Biochemist: The target is RNA polymerase subunit sigma-70 from the Terrabacteria group, possibly just one domain of it.

Target sequence: MTYDDVLLLLEAPGLALRDLAAATERYERAFTRVAGGAIRYDKENVQGGGGDPDMPLIMVAQRSIELDEAQRAYTVAVEAAEHAIGILPDWRKQFVLASRYVDTPALTWPQIAEALGLSLRQTYRMKNNAINDICKMTDGRVLAAVS

Starting nanobody: QVQLVESGGGLVQAGGSLRLSCAASGNIRHVGSMGWYRQTPGSQRELVATIGRFARSSAGNTNYVDSVKGRFTISGDNAKNTVYLQMSSLKPEDTAVYYCNLEGYDAKLSEFQDYWGQGTQVTVSS

Here is the predicted structure of the unmutated complex.
Amino acid sequence: MTYDDVLLLLEAPGLALRDLAAATERYERAFTRVAGGAIRYDKENVQGGGGDPDMPLIMVAQRSIELDEAQRAYTVAVEAAEHAIGILPDWRKQFVLASRYVDTPALTWPQIAEALGLSLRQTYRMKNNAINDICKMTDGRVLAAVS
Amino acid sequence: QVQLVESGGGLVQAGGSLRLSCAASGNIRHVGSMGWYRQTPGSQRELVATIGRFARSSAGNTNYVDSVKGRFTISGDNAKNTVYLQMSSLKPEDTAVYYCNLEGYDAKLSEFQDYWGQGTQVTVSS
Repeated sequence: MTYDDVLLLLEAPGLALRDLAAATERYERAFTRVAGGAIRYDKENVQGGGGDPDMPLIMVAQRSIELDEAQRAYTVAVEAAEHAIGILPDWRKQFVLASRYVDTPALTWPQIAEALGLSLRQTYRMKNNAINDICKMTDGRVLAAVS
Repeated sequence: QVQLVESGGGLVQAGGSLRLSCAASGNIRHVGSMGWYRQTPGSQRELVATIGRFARSSAGNTNYVDSVKGRFTISGDNAKNTVYLQMSSLKPEDTAVYYCNLEGYDAKLSEFQDYWGQGTQVTVSS
């Protein structure tokens, strides 16, 4: 894998988590409209008019499917990132990458530096060395064995 | 709140084997290491073995106290947040309470915190 390939794999959990949060909010809004009586089914019958009376429930069902898909995508992204990080023999390199890209809430770079007793410059160097180590170890047969 | 639950202790004859398990639950994040310590009455708790959170084999980021090298193997199952200690060729001097440990960074306190299990007794008869 290239440096940029590894970086994309590491960043995927955070992006998938953002998508999961958005799907959760859309589901909750749709559910609230049904459960909170925003449509008020007794008043629906009085008002008459257009629209499918099952549309609010159809929307909840669709948002539930989207939520499940976002949860699965997040799980897959986390597993892929953890597999890559798990190749590293150095626990500090694992901590840097996992705490920044996988664990929630993510640590900031200053927080990681403080945790390890490093300068920010040393912390960025450790991140880059960790990514480069993954590149070397996945340049060939290692990824095929892990998959 | 992190909780650690040990299992697998017991009584065994010298030369025998045991496998300890430690399952971690709760807010597990920013893990530095997991591991096993042991303690006999009147002594301080002694490191036995440690492993990095994501190690997939007993090689890599593992450490052992010299007295158990070649006899004990630490391993982990990251999907279950579980660490194992395979103990082989057990000796009477291995008799102790074995404690699971997790070292995790707490960003609010700006320090690593140690979490401990309740301990499991291992007794090796001669």

Structural biologist: Every structure and binding effect we discuss is computed, not measured.

Biochemist: Numbering sequentially along each chain, take nanobody glycine 52 to asparagine, arginine 53 to histidine and arginine 56 to tyrosine, all in CDR2. On the target, Gly52 grazes Gln94, Arg53 forms a salt bridge with Asp103, and Arg56 hydrogen-bonds to His83. Might this variant be expected to bind more poorly?

Structural biologist: Yes, much poorer binding is expected, with no reliable pose. Histidine is shorter than arginine and mostly uncharged, so losing the salt bridge is one plausible cause. The starting design remains the reference.

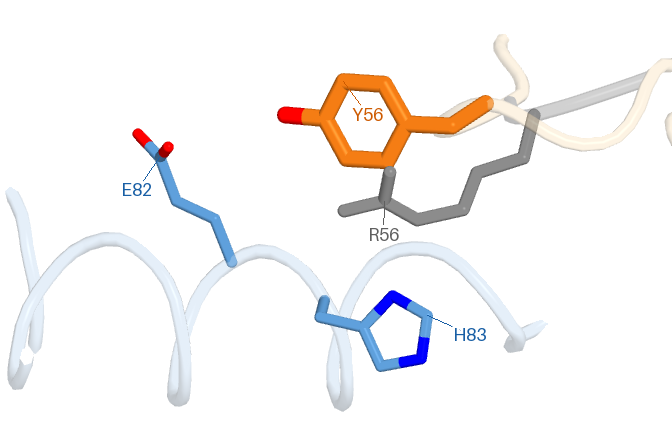
Arginine 56 to tyrosine near target Glu82 and His83, with the old side chain gray, the new one orange and target residues blue. In every panel, a dashed line is a polar contact in that particular model; the discussion ignores those that don't recur across predictions.

Biochemist: How would arginine 56 to tyrosine, with serine 110 to glycine and phenylalanine 112 to proline in CDR3, change the interaction? Ser110 brushes target Glu114, and Phe112 rests on target Phe95 and Ala115.

Structural biologist: It would weaken it greatly, according to the prediction, which finds no dependable placement. Proline removes an aromatic ring from a hydrophobic patch and could distort the loop, though the substitutions aren't separated.

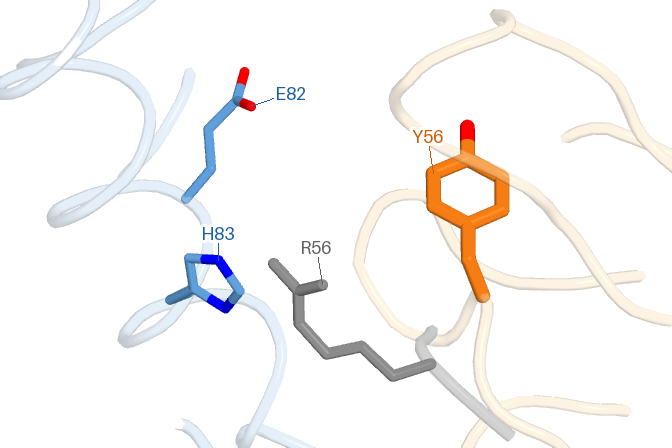
Arginine 56 to tyrosine, overlaid on the earlier pose, near target Glu82 and His83.

Biochemist: Is the target predicted to be bound less tightly after arginine 29 to asparagine, arginine 56 to glycine and glutamine 113 to glutamate? Arg29, in CDR1, lies against target Asp103 and Pro105 and hydrogen-bonds to the Thr104 backbone. Gln113 has no lasting contact.

Structural biologist: No, about equally tightly in the model, so the reference stays. Asn29 keeps the Asp103 and Thr104 contacts but leaves Pro105. Gly56 and Glu113 make no steady contact, while Ser110 gains a hydrogen bond to Glu114. Arg56's hold on His83 appears dispensable here.

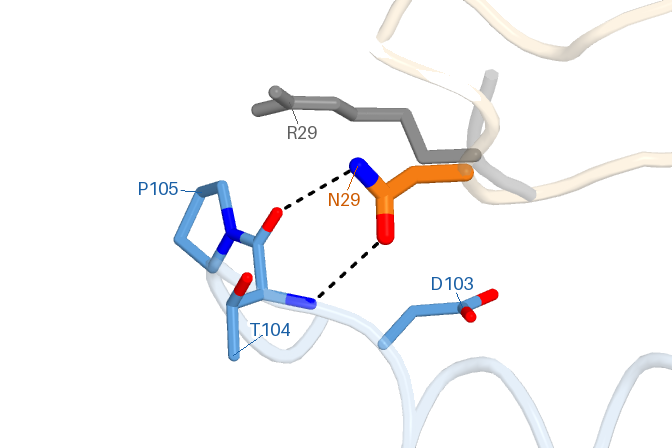
Arginine 29 to asparagine beside target Asp103, Thr104 and Pro105.

Biochemist: So if I introduce only phenylalanine 112 to tryptophan, over target Phe95 and Ala115, does predicted binding go down?

Structural biologist: No, predicted binding goes up, and this becomes the reference. Trp112 keeps both contacts, reaches target Trp91 and hydrogen-bonds to the Ala115 backbone, although nanobody Tyr105 loses touch with target Leu107. The indole probably suits this patch because it offers a broader surface and an NH donor.

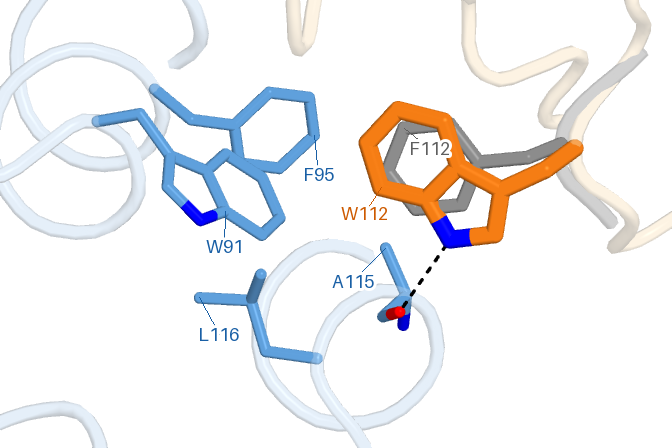
Phenylalanine 112 to tryptophan among target Trp91, Phe95, Ala115 and Leu116.

Biochemist: Might arginine 53 to tryptophan, replacing the partner of target Asp103, be expected to give poorer binding?

Structural biologist: Yes, far poorer binding is expected, and the complex has no convincing arrangement. This substitution stands alone, so position 53 matters. A bulky neutral ring cannot form the salt bridge and may also crowd the site.

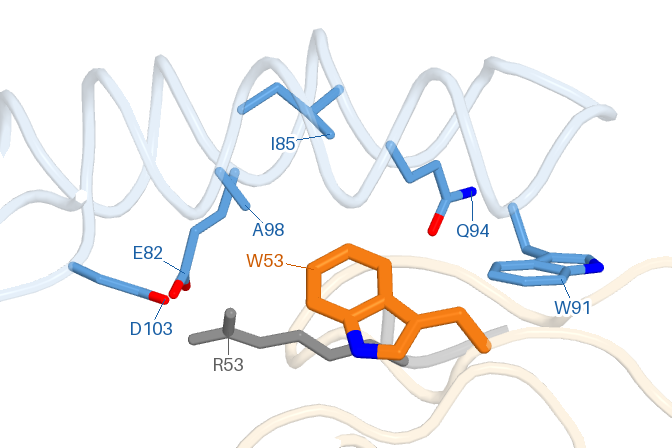
Arginine 53 to tryptophan near target Glu82, Ile85, Trp91, Gln94, Ala98 and Asp103.

Biochemist: How would glycine 32 to proline, arginine 53 to glutamine and phenylalanine 54 to histidine change the interaction? Gly32 skims target Trp91 and Phe95, while Phe54 nestles against target Glu82, Ile85, Gly86 and Ala98.

Structural biologist: It would weaken it sharply in the model, leaving the pose uncertain. Glutamine again removes the charge facing Asp103, histidine makes position 54 more polar, and proline constrains CDR1. Any could contribute.

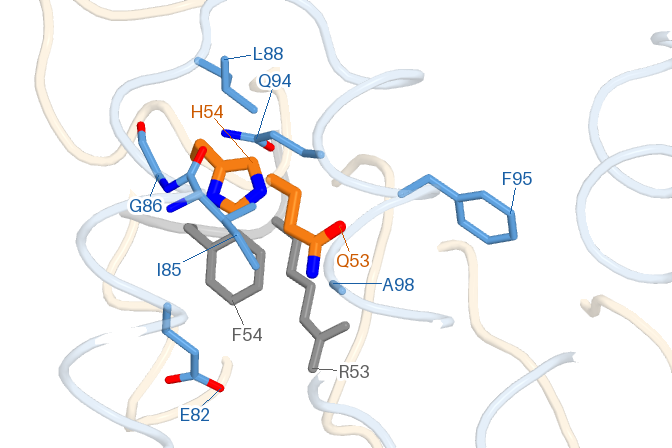
Phenylalanine 54 to histidine and arginine 53 to glutamine, overlaid on the earlier pose, near target Glu82, Ile85, Gln94 and Ala98.

Biochemist: Is the target expected to be bound less tightly after glycine 32 to valine, tyrosine 105 to serine and serine 110 to glycine? Tyr105, in CDR3, covers target Phe95 and Ala115; the other two touch the target only lightly.

Structural biologist: Yes, much less tightly, the prediction says, with no settled pose. Serine is probably too small to cover that hydrophobic patch, though the other substitutions could also disturb their loops.

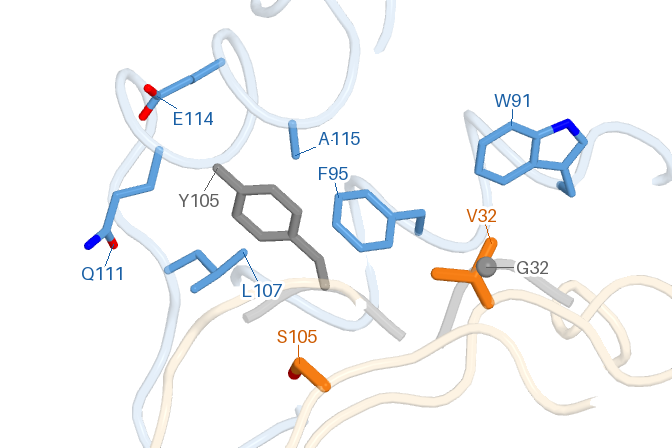
Tyrosine 105 to serine and glycine 32 to valine, overlaid on the earlier pose, near target Trp91, Phe95, Leu107 and Ala115.

Biochemist: So if I introduce histidine 30 to tyrosine, arginine 56 to alanine and tryptophan 112 to phenylalanine, does computed binding go down? His30 sits against target Phe95, Ser99, Asp103 and Leu107, hydrogen-bonding to Ser99, the Pro105 backbone and, through its own backbone, Asp103. In this reference, Arg56 leans on target Gly86 and Ile87.

Structural biologist: Yes, predicted binding drops steeply, and no pose is trustworthy. Restoring Phe112 undoes the earlier gain, but the starting design has it too, so that hardly explains the size of the drop.

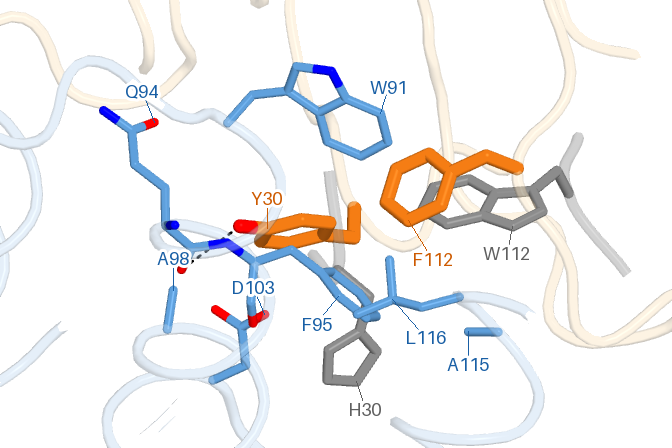
Histidine 30 to tyrosine and tryptophan 112 to phenylalanine near target Trp91, Phe95, Asp103 and Ala115.

Biochemist: Might glycine 52 to alanine, phenylalanine 54 to histidine and tyrosine 105 to asparagine be expected to give poorer binding? Gly52 is just within reach of target Gln94, and both rings are packed against the target.

Structural biologist: Yes, far poorer binding is expected, without a credible pose. Making two packing residues smaller and more polar probably sacrifices hydrophobic burial, and alanine may not fit where glycine does.

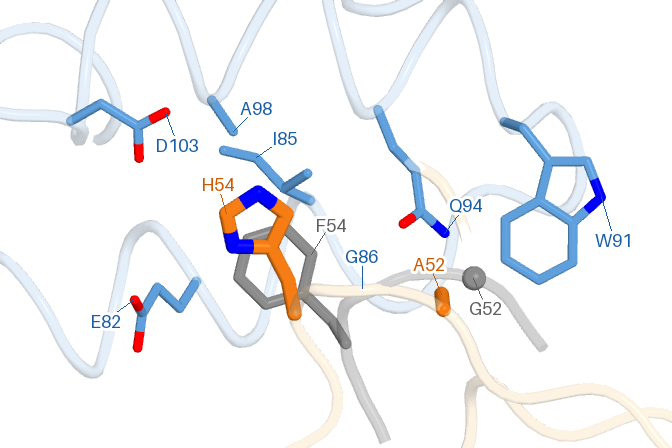
Phenylalanine 54 to histidine and glycine 52 to alanine near target Glu82, Ile85, Gly86, Gln94 and Ala98.

Biochemist: How would serine 110 to threonine change the interaction? The serine only grazes target Glu114.

Structural biologist: It likely wouldn't change it, going by the prediction. Threonine makes the same glancing contact, keeping a hydroxyl and adding a methyl that seems to gain nothing. The reference keeps serine.

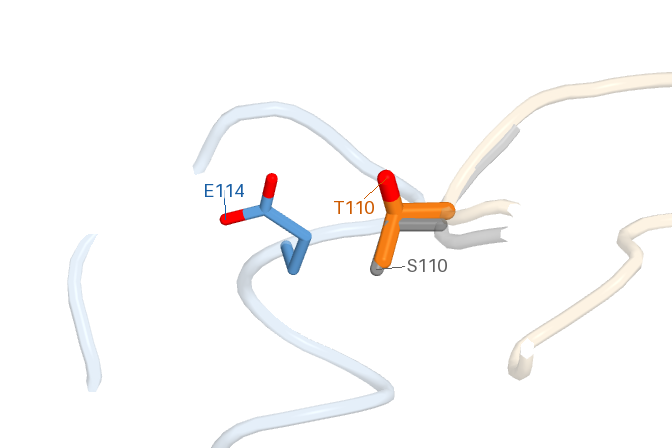
Serine 110 to threonine beside target Glu114.

Biochemist: Is the target predicted to be bound less tightly after arginine 29 to asparagine, histidine 30 to tyrosine and alanine 107 to proline? The first two lie along the target loop around Asp103, and Ala107, in CDR3, brushes target Leu107 and Gln111.

Structural biologist: No, more tightly in the model, and all three enter the reference. Asn29 preserves the Asp103 and Thr104 contacts. Tyr30 loses the hydrogen bond to Ser99 but keeps histidine's other interactions. Pro107 now packs against target Leu107 and may stiffen CDR3. That is an attractive explanation, but no design isolates it. Tyr30 evidently can be accommodated, despite its earlier appearance in a poorer combination.

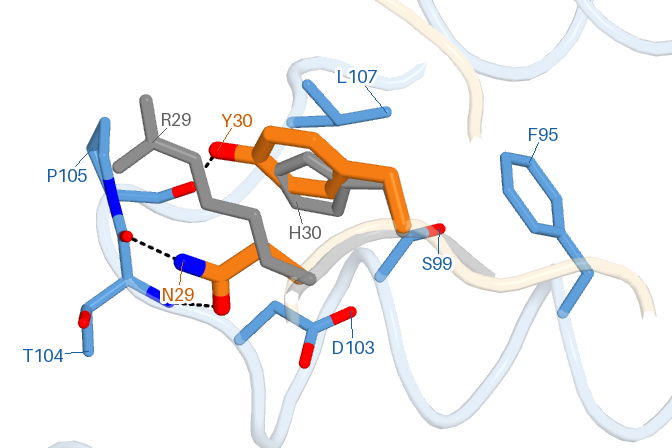
Histidine 30 to tyrosine and arginine 29 to asparagine near target Phe95, Ser99, Asp103, Thr104, Pro105 and Leu107.

Biochemist: So if I introduce asparagine 29 to leucine, phenylalanine 54 to tyrosine and tyrosine 105 to glutamate, does predicted binding go down? Asn29 bonds to the target's Thr104 backbone, Phe54 fills the site around Ile85 and Ala98, and Tyr105 covers Phe95 and Ala115.

Structural biologist: Yes, modelled binding falls a long way, with no reliable placement. Glutamate brings charge to a hydrophobic patch, leucine has no side-chain hydrogen-bonding groups, and the added hydroxyl at 54 may lack room. Their effects can't be untangled.

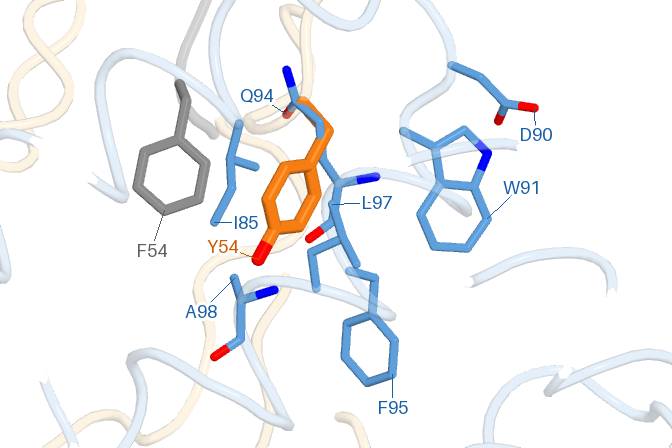
Phenylalanine 54 to tyrosine, overlaid on the earlier pose, near target Ile85, Trp91, Gln94, Phe95 and Ala98.

Biochemist: Might tyrosine 30 to phenylalanine, tyrosine 105 to leucine and serine 110 to histidine be expected to give poorer binding? Tyr30 hydrogen-bonds to the target's Pro105 backbone, Tyr105 rests on Phe95 and Ala115, and Ser110 now hydrogen-bonds to Glu114.

Structural biologist: Yes, much poorer binding is expected, and the pose is unresolved. Removing the hydroxyls at 30 and 110 may cost hydrogen bonds, and leucine, though hydrophobic, lacks a flat aromatic face.

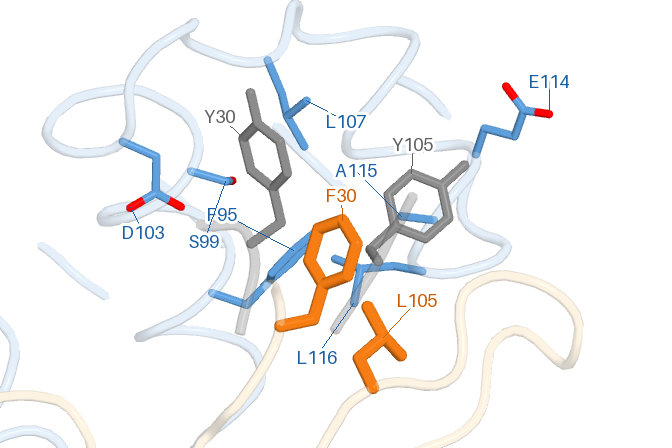
Tyrosine 30 to phenylalanine and tyrosine 105 to leucine near target Phe95, Ser99, Asp103, Leu107 and Ala115.

Biochemist: How would leucine 109 to alanine change the interaction? This CDR3 leucine has no persistent target contact.

Structural biologist: It likely wouldn't change it; predicted binding is about the same. Alanine makes no steady contact either, so there is presumably little to lose. The reference stays.

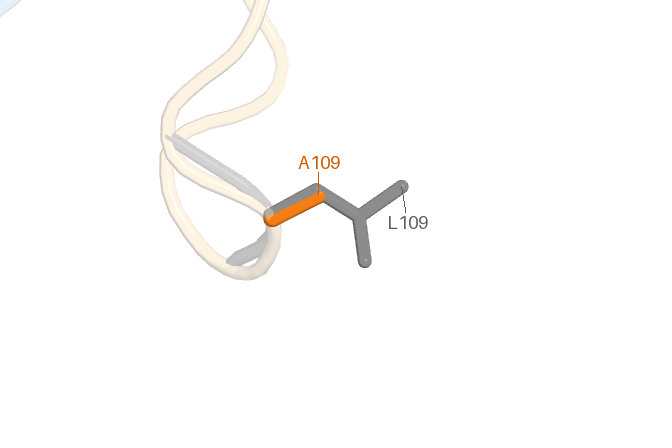
Leucine 109 to alanine, with no target residue close enough to show.

Biochemist: Is the target expected to be bound less tightly after glycine 32 to leucine, methionine 34 to arginine and leucine 109 to alanine? Gly32 barely reaches target Trp91, and the others make no steady contact.

Structural biologist: No, it is predicted to be bound more tightly, and the reference takes all three. Leu32 packs against target Trp91, joined by nanobody Ser33 and Thr50, and Arg56 regains its hydrogen bond to His83. Meanwhile Trp112 leaves Trp91, and Tyr30 leaves Phe95.

Ala109 alone is neutral, which points toward the CDR1 pair. Leucine plausibly buries more of Trp91, but Arg34, though it has no steady target contact, could act indirectly. Proline and valine at 32 appear only in poorer combinations, so size alone is no guide.

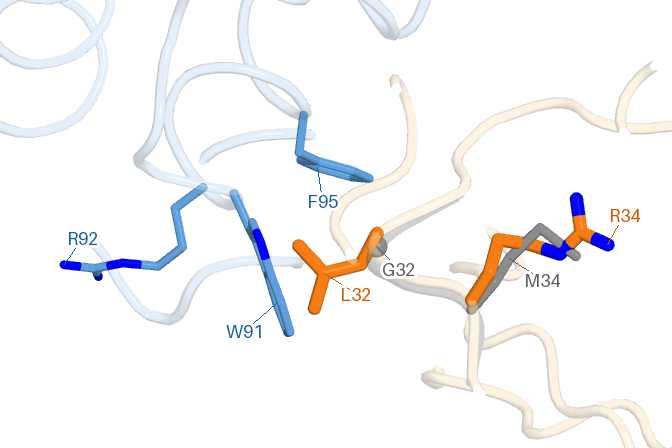
Glycine 32 to leucine and methionine 34 to arginine near target Trp91, Arg92 and Phe95.

Biochemist: So if I introduce threonine 50 to methionine, serine 57 to lysine and tyrosine 105 to asparagine, does modelled binding go down? On the target, Thr50 meets Trp91, Ser57 skims Gly86 and Ile87, and Tyr105 still covers Phe95 and Ala115.

Structural biologist: Yes, computed binding drops heavily, with no dependable pose. The longer side chains may crowd CDR2's contacts, and asparagine again takes the ring off the hydrophobic patch.

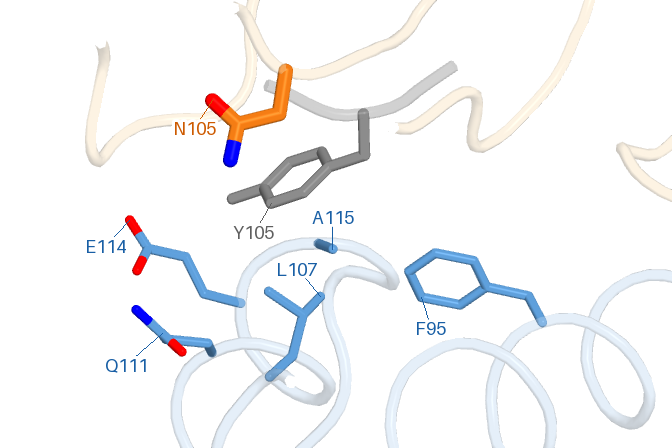
Tyrosine 105 to asparagine near target Phe95, Leu107, Gln111, Glu114 and Ala115.

Biochemist: Which design is best overall?

Structural biologist: The one carrying Asn29, Tyr30, Leu32, Arg34, Pro107, Ala109 and Trp112. It is predicted to bind far better than the start, with a confidently modelled interface.

Its sequence: QVQLVESGGGLVQAGGSLRLSCAASGNINYVLSRGWYRQTPGSQRELVATIGRFARSSAGNTNYVDSVKGRFTISGDNAKNTVYLQMSSLKPEDTAVYYCNLEGYDPKASEWQDYWGQGTQVTVSS

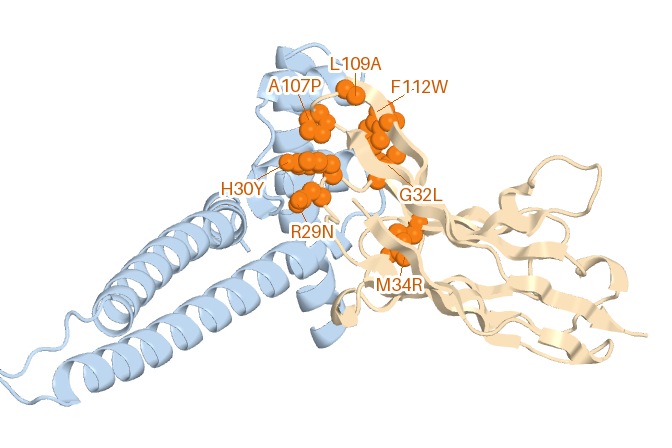
The whole final complex, with the target pale blue, the nanobody pale orange and side chains that differ from the start as orange spheres.

Biochemist: What does this target want from a binder?

Structural biologist: The predictions favor hydrophobic cover on its helices: nanobody Phe54 against target Ile85 and Ala98, Leu32 against Trp91, and Tyr105 and Trp112 over Phe95 and Ala115, with Trp112 also bonding to the backbone. Along the target's loop, they favor Arg53 paired with Asp103, hydrogen-bonding side chains at 29 and 30, and Pro107 against Leu107. A small hydroxyl-bearing residue suits position 110, near target Glu114, while 56 and 109 show some freedom.

They disfavor replacing Arg53, Phe54 or Tyr105. Every such design is predicted to bind far worse, although only tryptophan at 53 is tested alone.